Target, a response regulatory domain-containing protein from Burkholderiaceae: MPRLEKQLQDQRVMVVEDDYLVALALSSLLEEAGASVVGPISRAQEAVTLIEEGKEHIDAAILDVDLNGEKSYAVADALASRRIRFVFATGYGADAVAQPYRHYPRCQKPFDHQALFRALMAQGN

Starting binder, a nanobody: QVQLQESGGGLVQAGGSLRLSCTTSGFTGDILMLSWFRQAPGEEREFVGRILVFVGSPRYADSVKGRFTISRDNAKNTFYLQMNSLKTEDTAVYYCAAVDSSNFRAYWGQGTQVTVSS

Folding the sequences together gives this model.
Amino acid sequence: MPRLEKQLQDQRVMVVEDDYLVALALSSLLEEAGASVVGPISRAQEAVTLIEEGKEHIDAAILDVDLNGEKSYAVADALASRRIRFVFATGYGADAVAQPYRHYPRCQKPFDHQALFRALMAQGN
Amino acid sequence: QVQLQESGGGLVQAGGSLRLSCTTSGFTGDILMLSWFRQAPGEEREFVGRILVFVGSPRYADSVKGRFTISRDNAKNTFYLQMNSLKTEDTAVYYCAAVDSSNFRAYWGQGTQVTVSS
Repeated sequence: MPRLEKQLQDQRVMVVEDDYLVALALSSLLEEAGASVVGPISRAQEAVTLIEEGKEHIDAAILDVDLNGEKSYAVADALASRRIRFVFATGYGADAVAQPYRHYPRCQKPFDHQALFRALMAQGN
Repeated sequence: QVQLQESGGGLVQAGGSLRLSCTTSGFTGDILMLSWFRQAPGEEREFVGRILVFVGSPRYADSVKGRFTISRDNAKNTFYLQMNSLKTEDTAVYYCAAVDSSNFRAYWGQGTQVTVSS
């Protein structure tokens, strides 16, 4: 079996996730793939502010749809407006994502970390 | 129904060793990550270590590095925390926690008490 390859070498990937354990898992996976993590960030407003300030380079983002009961769509809008590729990481089906945002890539069940990486790297703009 | 159950806790003298077990059942997909945390009375829950199951390469908090080891029994749905050179500061309730790769849901065990006496 291949070891986790450096598929994301030198990528800076933002993680927006409110569950500490899930954020740790995503961050750990990204680091094993050679990426640097921006965050993790648990609040939509904090993520939007960081994106809009433009002081940190962000190559891509992984976005949970729900952040403490708040939808992350403002974060998605900020990323899209700056042409930063991203993927929604959710266990819910397409219906959990509001209609205007359903065209963005999602990590849907069943998936593994390779599916997440493929979705993140293969994003259409 | 996902379940995580810790066992192996108890009373041990400083300098001693103890092995905790985390038995897993009911996961829909593979376990992406298995972690150990601990919590002393009146304190926040503290990260101890984690293993990314596919990679098999664990990482540890600085406070336990070199003394604690995470391992897995591939013939069983069981993960271990081997704790050596125990200190009174290691006294806590120890929890295992896991992330399911199929839905990125996090699950926690109920905890097992470890008491290290001087």

The site centres on the target's helix from Y20 to E32, which offers the hydrophobic L21, V22, L24, A25, L26 and L29. Nearby lie the target's N-terminus and its stretch from K109 to H113. Numbering runs sequentially along each chain, not by an antibody scheme. Every structure and binding effect here is computed rather than measured.

## Positions 33 and 104

Q: What verdict would you give M33L+F104Y?

A: Favourable; predicted binding goes up. The binder's L33 covers target L21, L24 and A25, as methionine does. Its Y104 keeps target V22, L26 and F111 while trading A89 for K109. Target E32 loses salt bridges to binder R50 and R59 but gains a hydrogen bond from S57. Neither mutation can take sole credit. This variant becomes the template, the best design so far, on which new mutations are made.

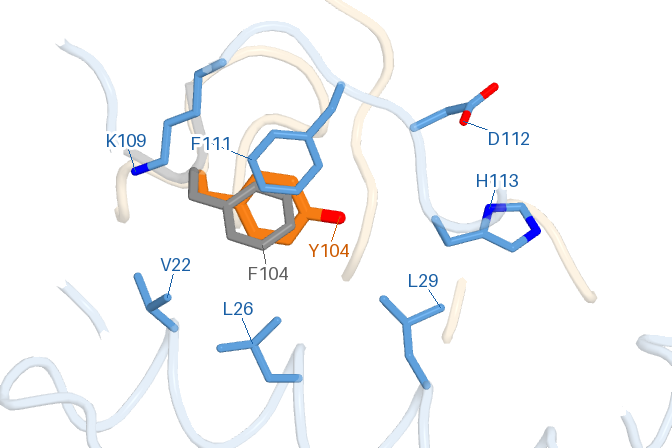
F104Y near target V22, L26, K109 and F111, with the old side chain gray, the new one orange and target residues blue. These views use one predicted model apiece and draw its polar contacts as dashes; some don't hold up in repeat predictions, and the text doesn't count them.

## Positions 56 and 104

Q: Any binding penalty from G56S+Y104F?

A: None is predicted, and no bonus either, so the template stays. Binder position 56 gives up a faint contact with target M1, and binder L33 loses target L21. Phenylalanine at 104 lets go of target K109 but holds V22, L26 and F111, suggesting that here the ring matters more than the hydroxyl.

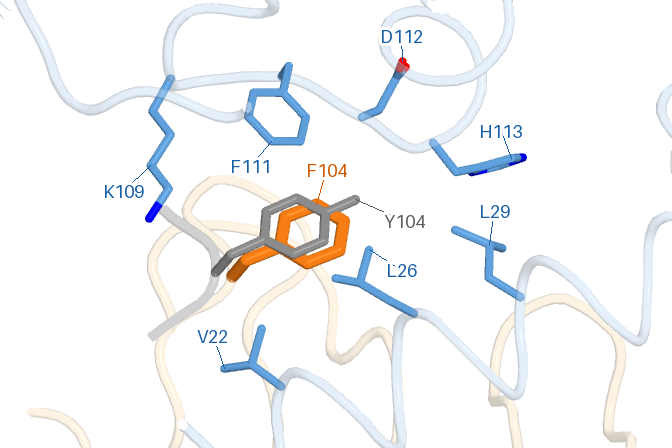
Y104F beside target V22, L26, K109 and F111.

## Positions 55 and 101

Q: Is V55F+S101W a stronger binder than the template?

A: No, it is predicted to be weaker, and we drop it. Binder F55 keeps target L4 and adds L29 and H113. Where binder S101 only grazes target F111, tryptophan lies against L29, F111, D112 and H113. These added contacts do not explain the loss, though the bulky rings may fit awkwardly.

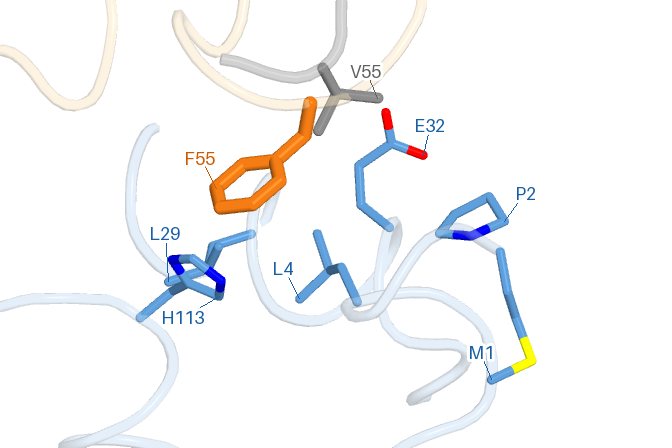
V55F among target L4, L29, E32 and H113.

## Positions 56 and 104 again

Q: Up, down or flat: binding after G56A+Y104H?

A: Down, in the prediction, so the template stands. Binder A56 loses the marginal touch on target M1. Histidine at 104 retains target K109 and F111 but loses V22 and L26. A smaller, more polar ring probably covers that hydrophobic patch less well.

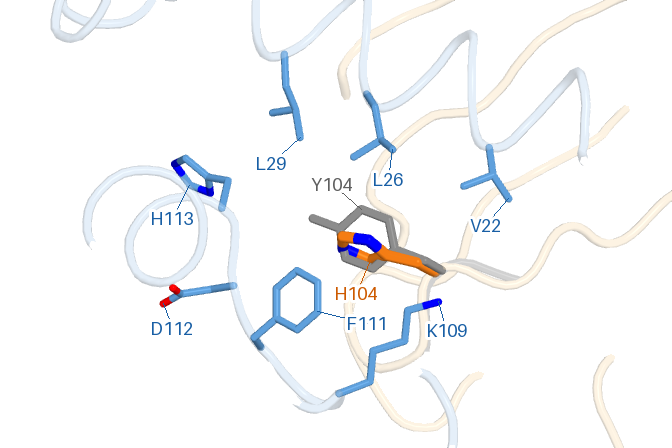
Y104H with target V22, L26, K109 and F111.

## Positions 32 and 97

Q: Does L32D+A97V weaken the interaction?

A: Yes, predicted binding falls sharply, and both mutations are discarded. In the template, L32 rests on target A25 and L29, and A97 on target L21. The variant cannot be placed reliably, so its contacts are unknown. Aspartate may put a charge against a nonpolar surface, or the branched valine may lack room.

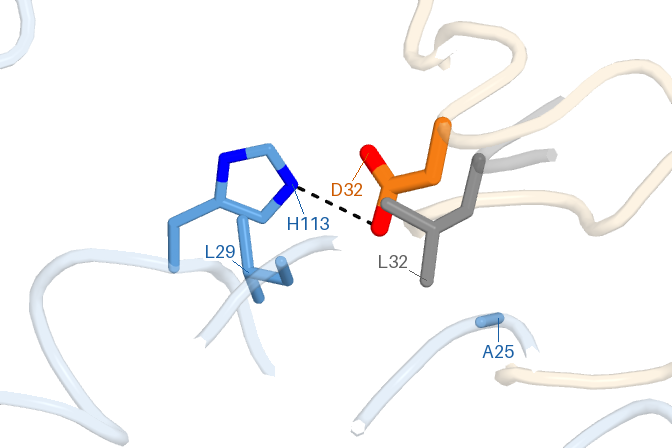
L32D with target A25, L29 and H113.

## Positions 99 and 104

Q: Would V99N+Y104K outcompete the template?

A: No, it is expected to lose, and we keep the template. Binder N99 stays on target L21 and hydrogen-bonds to its backbone, but gives up A25. Lysine at 104 only skims the target, losing the ring's packing on L26 and F111. Binder S102 and N103 gain contacts, while L33 loses target L21. The gains apparently cannot repay the lost hydrophobic packing.

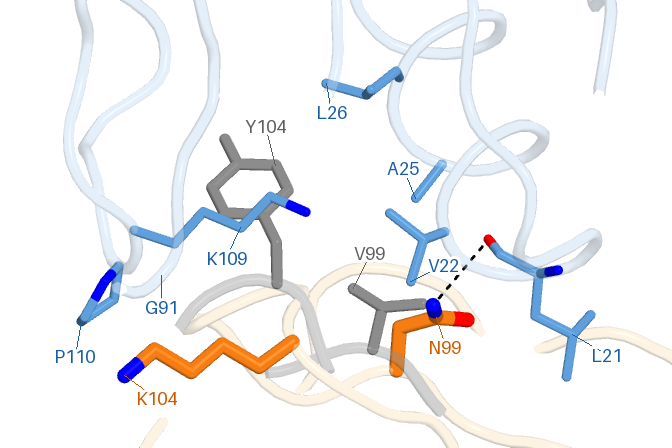
V99N+Y104K near target L21, V22, A25, L26 and K109.

## Positions 58 and 103

Q: How would you judge P58T+N103D?

A: Neutral; predicted binding is flat, and the template is unchanged. Binder position 58 has no lasting contact either way, and 103 still only brushes target K109, so the new negative charge yields no salt bridge. Binder V55 picks up target E32 without evident benefit.

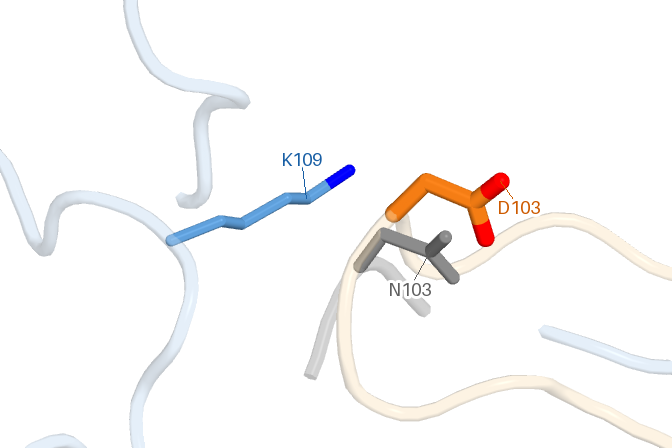
N103D beside target K109.

## Positions 54 and 99

Q: Does F54Y+V99W carry a binding penalty?

A: Yes, a large predicted penalty, so we set it aside. The template's F54 leans on target H113, and its V99 on target L21 and A25. No trustworthy arrangement emerges for the variant. Tryptophan may be too large for valine's place against the helix, but F54Y could also contribute.

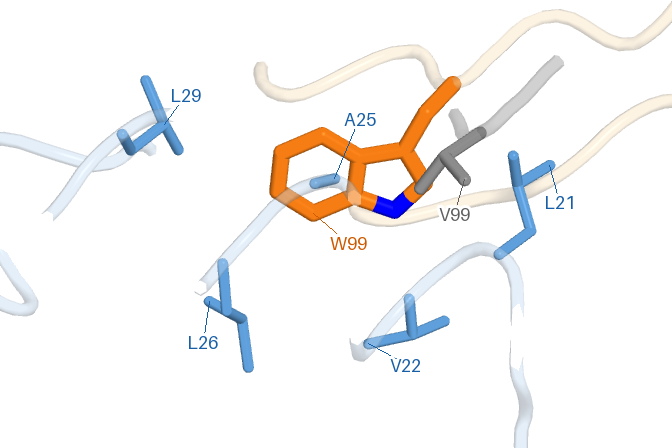
V99W with target L21, V22, A25, L26 and L29.

## Positions 55 and 101 again

Q: Does V55L+S101N bind more strongly than the template?

A: Yes, it is predicted to, and it becomes the template. Binder L55 reaches beyond target L4 to R3 and E32. Replacing serine's light touch on target F111, N101 meets target D112 and hydrogen-bonds to the side chain and backbone of H113. Binder Y104 leaves target K109 and also bonds to that backbone, and binder R59 regains its salt bridge with target E32. Modest enlargement seems to suit this pair better than aromatic bulk.

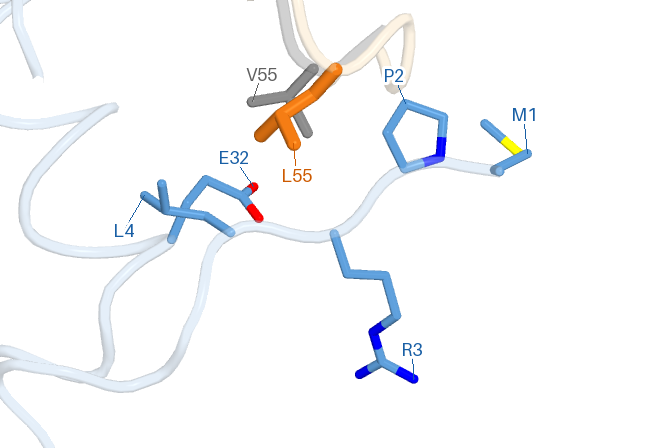
V55L near target R3, L4 and E32.

## Positions 102 and 103

Q: Does binding go up, go down or stay flat after S102M+N103L?

A: Flat, as modelled, so neither is carried forward. Both new side chains reach target P110, while binder L33 loses target L21. The hydrogen bonds from binder 102 to target F111 and from 103 to target K109 persist, presumably because they use the binder's backbone.

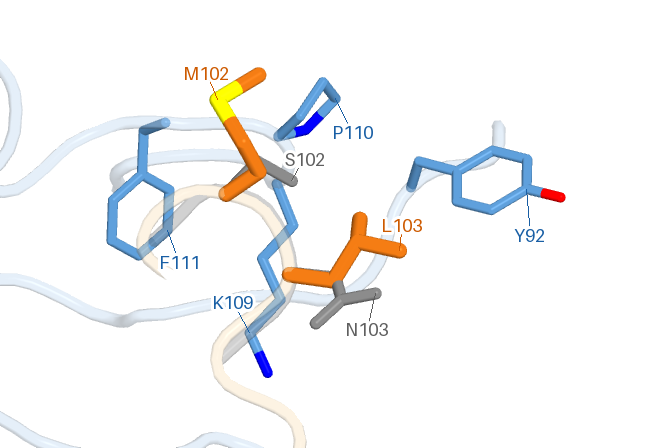
S102M+N103L beside target K109, P110 and F111.

## Positions 29 and 102

Q: Does G29Y+S102M weaken the interaction?

A: No, the predicted interaction tightens, making this the template. Binder M102 keeps the backbone bond to target F111 and now lies across P110, F111 and D112. Binder Y29 just reaches target P110, where glycine has no stable contact. Binder Y104 gains a bond to the backbone of target F111, while N101 loses its hold on target D112 and H113. Methionine's packing is a tempting explanation, but S102M brings no gain alongside N103L, so the credit stays with the pair.

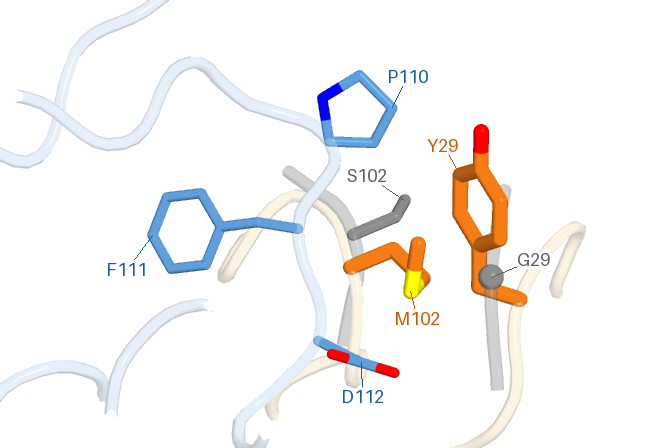
G29Y+S102M near target P110, F111 and D112.

## Positions 29 and 101

Q: Would Y29H+N101S outcompete the template?

A: Plausibly not; the prediction has them evenly matched, and the template remains. Binder H29 loses the slight touch on target P110, and S101 grazes target F111 and D112 just as asparagine does. Neither position appears to bear much load in this template.

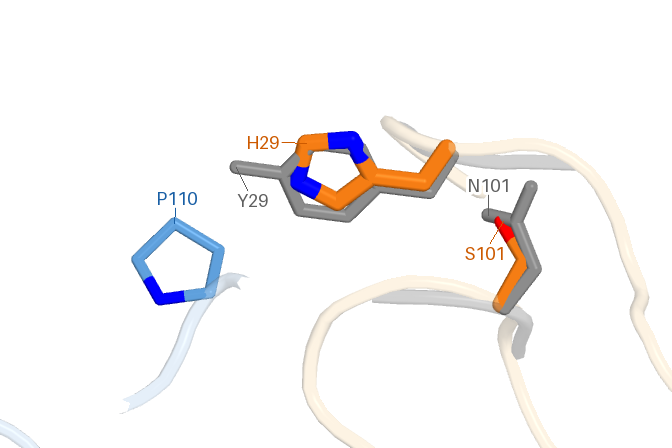
Y29H+N101S with target P110.

## Positions 99 and 102

Q: What is your verdict on V99K+M102L?

A: Strongly unfavourable; predicted binding drops steeply, and we keep neither mutation. The template's V99 sits on target L21 and A25, and its M102 spans target P110 to D112. The variant's placement is too uncertain to read contacts from. Burying lysine's charge is a plausible cause, though M102L is not tested alone.

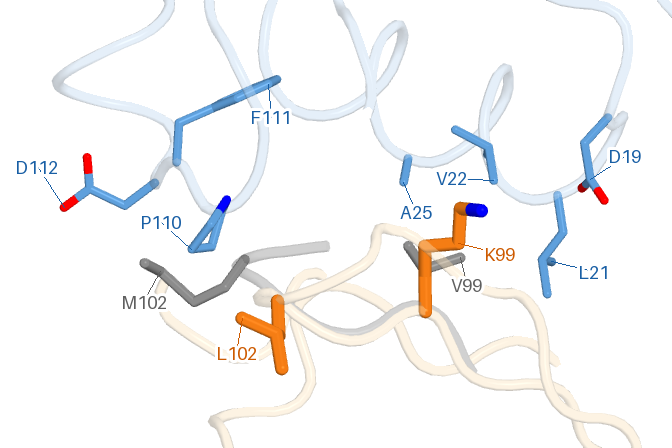
V99K+M102L laid onto the template's pose, with target L21, A25, P110, F111 and D112.

## Positions 101 and 103

Q: Any binding cost to N101S+N103L?

A: No predicted cost and no gain, so the template holds. Binder position 101 stays at the fringe of target F111 and D112. Binder L103 keeps its backbone bond to target K109 and adds contact with P110, which seems worth little.

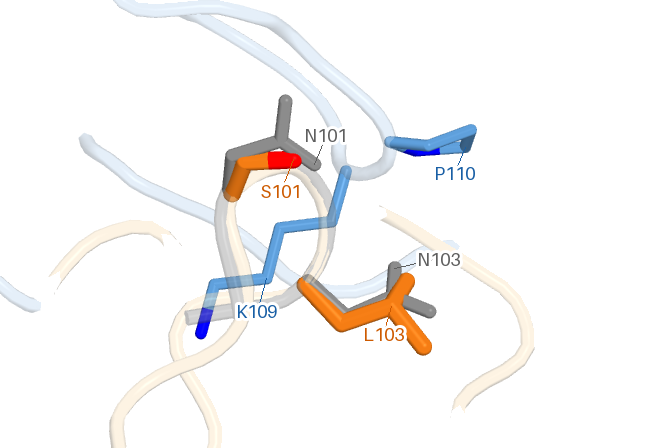
N101S+N103L near target K109 and P110.

## Positions 56 and 103

Q: Is G56S+N103L a stronger binder than the template?

A: No, it is computed to be about equivalent and is not adopted. Binder position 56 remains unengaged. Leucine at 103 again preserves the bond to target K109 and adds P110, and binder Y104 regains target K109. Extra contact at this edge again makes no clear difference.

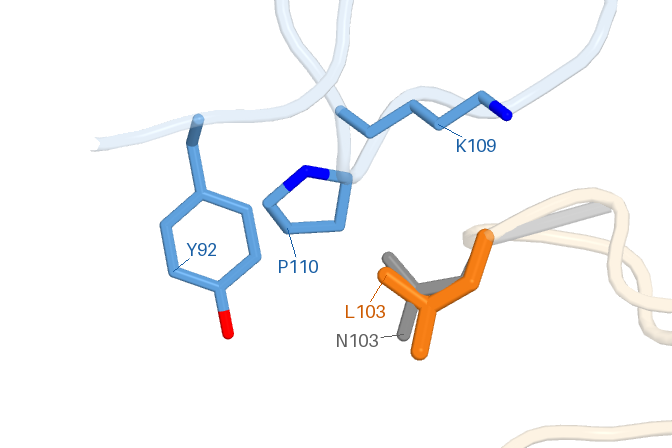
N103L beside target Y92, K109 and P110.

## Positions 59 and 104

Q: Up, down or flat after R59K+Y104V?

A: Far down, by prediction, and the template stays. Binder K59 loses arginine's salt bridge with target E32 and merely brushes E31. Valine at 104 still meets target F111 but loses L26 and the bonds to the F111 and H113 backbones. Binder M102 also loses target F111 and D112, and new contacts from binder L32, N101 and R105 do not compensate. Either the missing ring or the missing salt bridge could be responsible, or both.

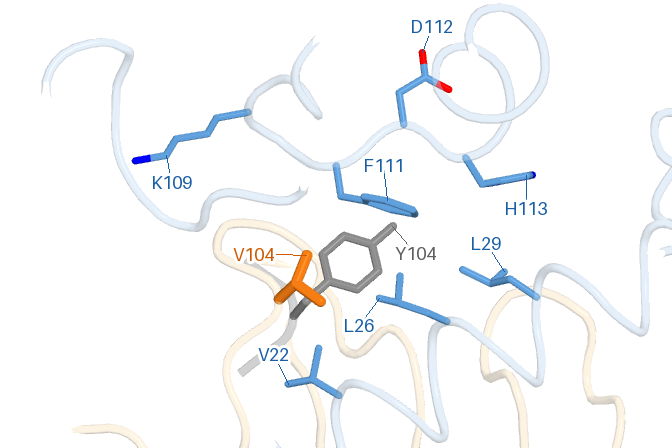
Y104V among target L26, F111, D112 and H113.

## What the target wants

The best design carries G29Y+M33L+V55L+S101N+S102M+F104Y and is predicted to bind far better than the start.

Its sequence: QVQLQESGGGLVQAGGSLRLSCTTSGFTYDILLLSWFRQAPGEEREFVGRILVFLGSPRYADSVKGRFTISRDNAKNTFYLQMNSLKTEDTAVYYCAAVDNMNYRAYWGQGTQVTVSS

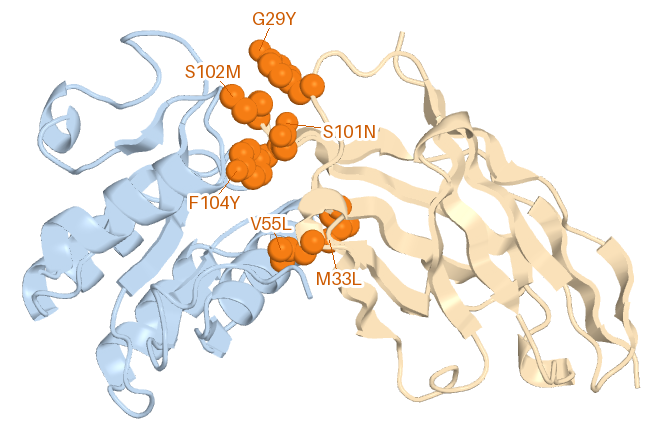
The whole final complex, with the target pale blue, the binder pale orange and side chains that differ from the start as orange spheres.

The predictions favour a hydrophobic cover for the target's helix, supplied by binder L32, L33, F37, F47, L52, A97, V99, A106 and W108. Binder position 99 appears to want something compact and nonpolar: variants with asparagine, tryptophan or lysine all lose, though each carries a second mutation. At the helix's polar end, binder R50 bonds to target S28, while S57 and R59 engage target E32.

At binder 104, the predictions favour tyrosine or phenylalanine against target L26 and F111. They also favour the pairs that place binder L55 by the target's N-terminus and binder M102 across target P110 to D112. Binder positions 56, 58 and 103 look tolerant but offer little.

They argue against charge at binder 32 or 99, smaller or charged replacements for the ring at 104, and large aromatics at 55 and 101 together, even when these touch more of the target.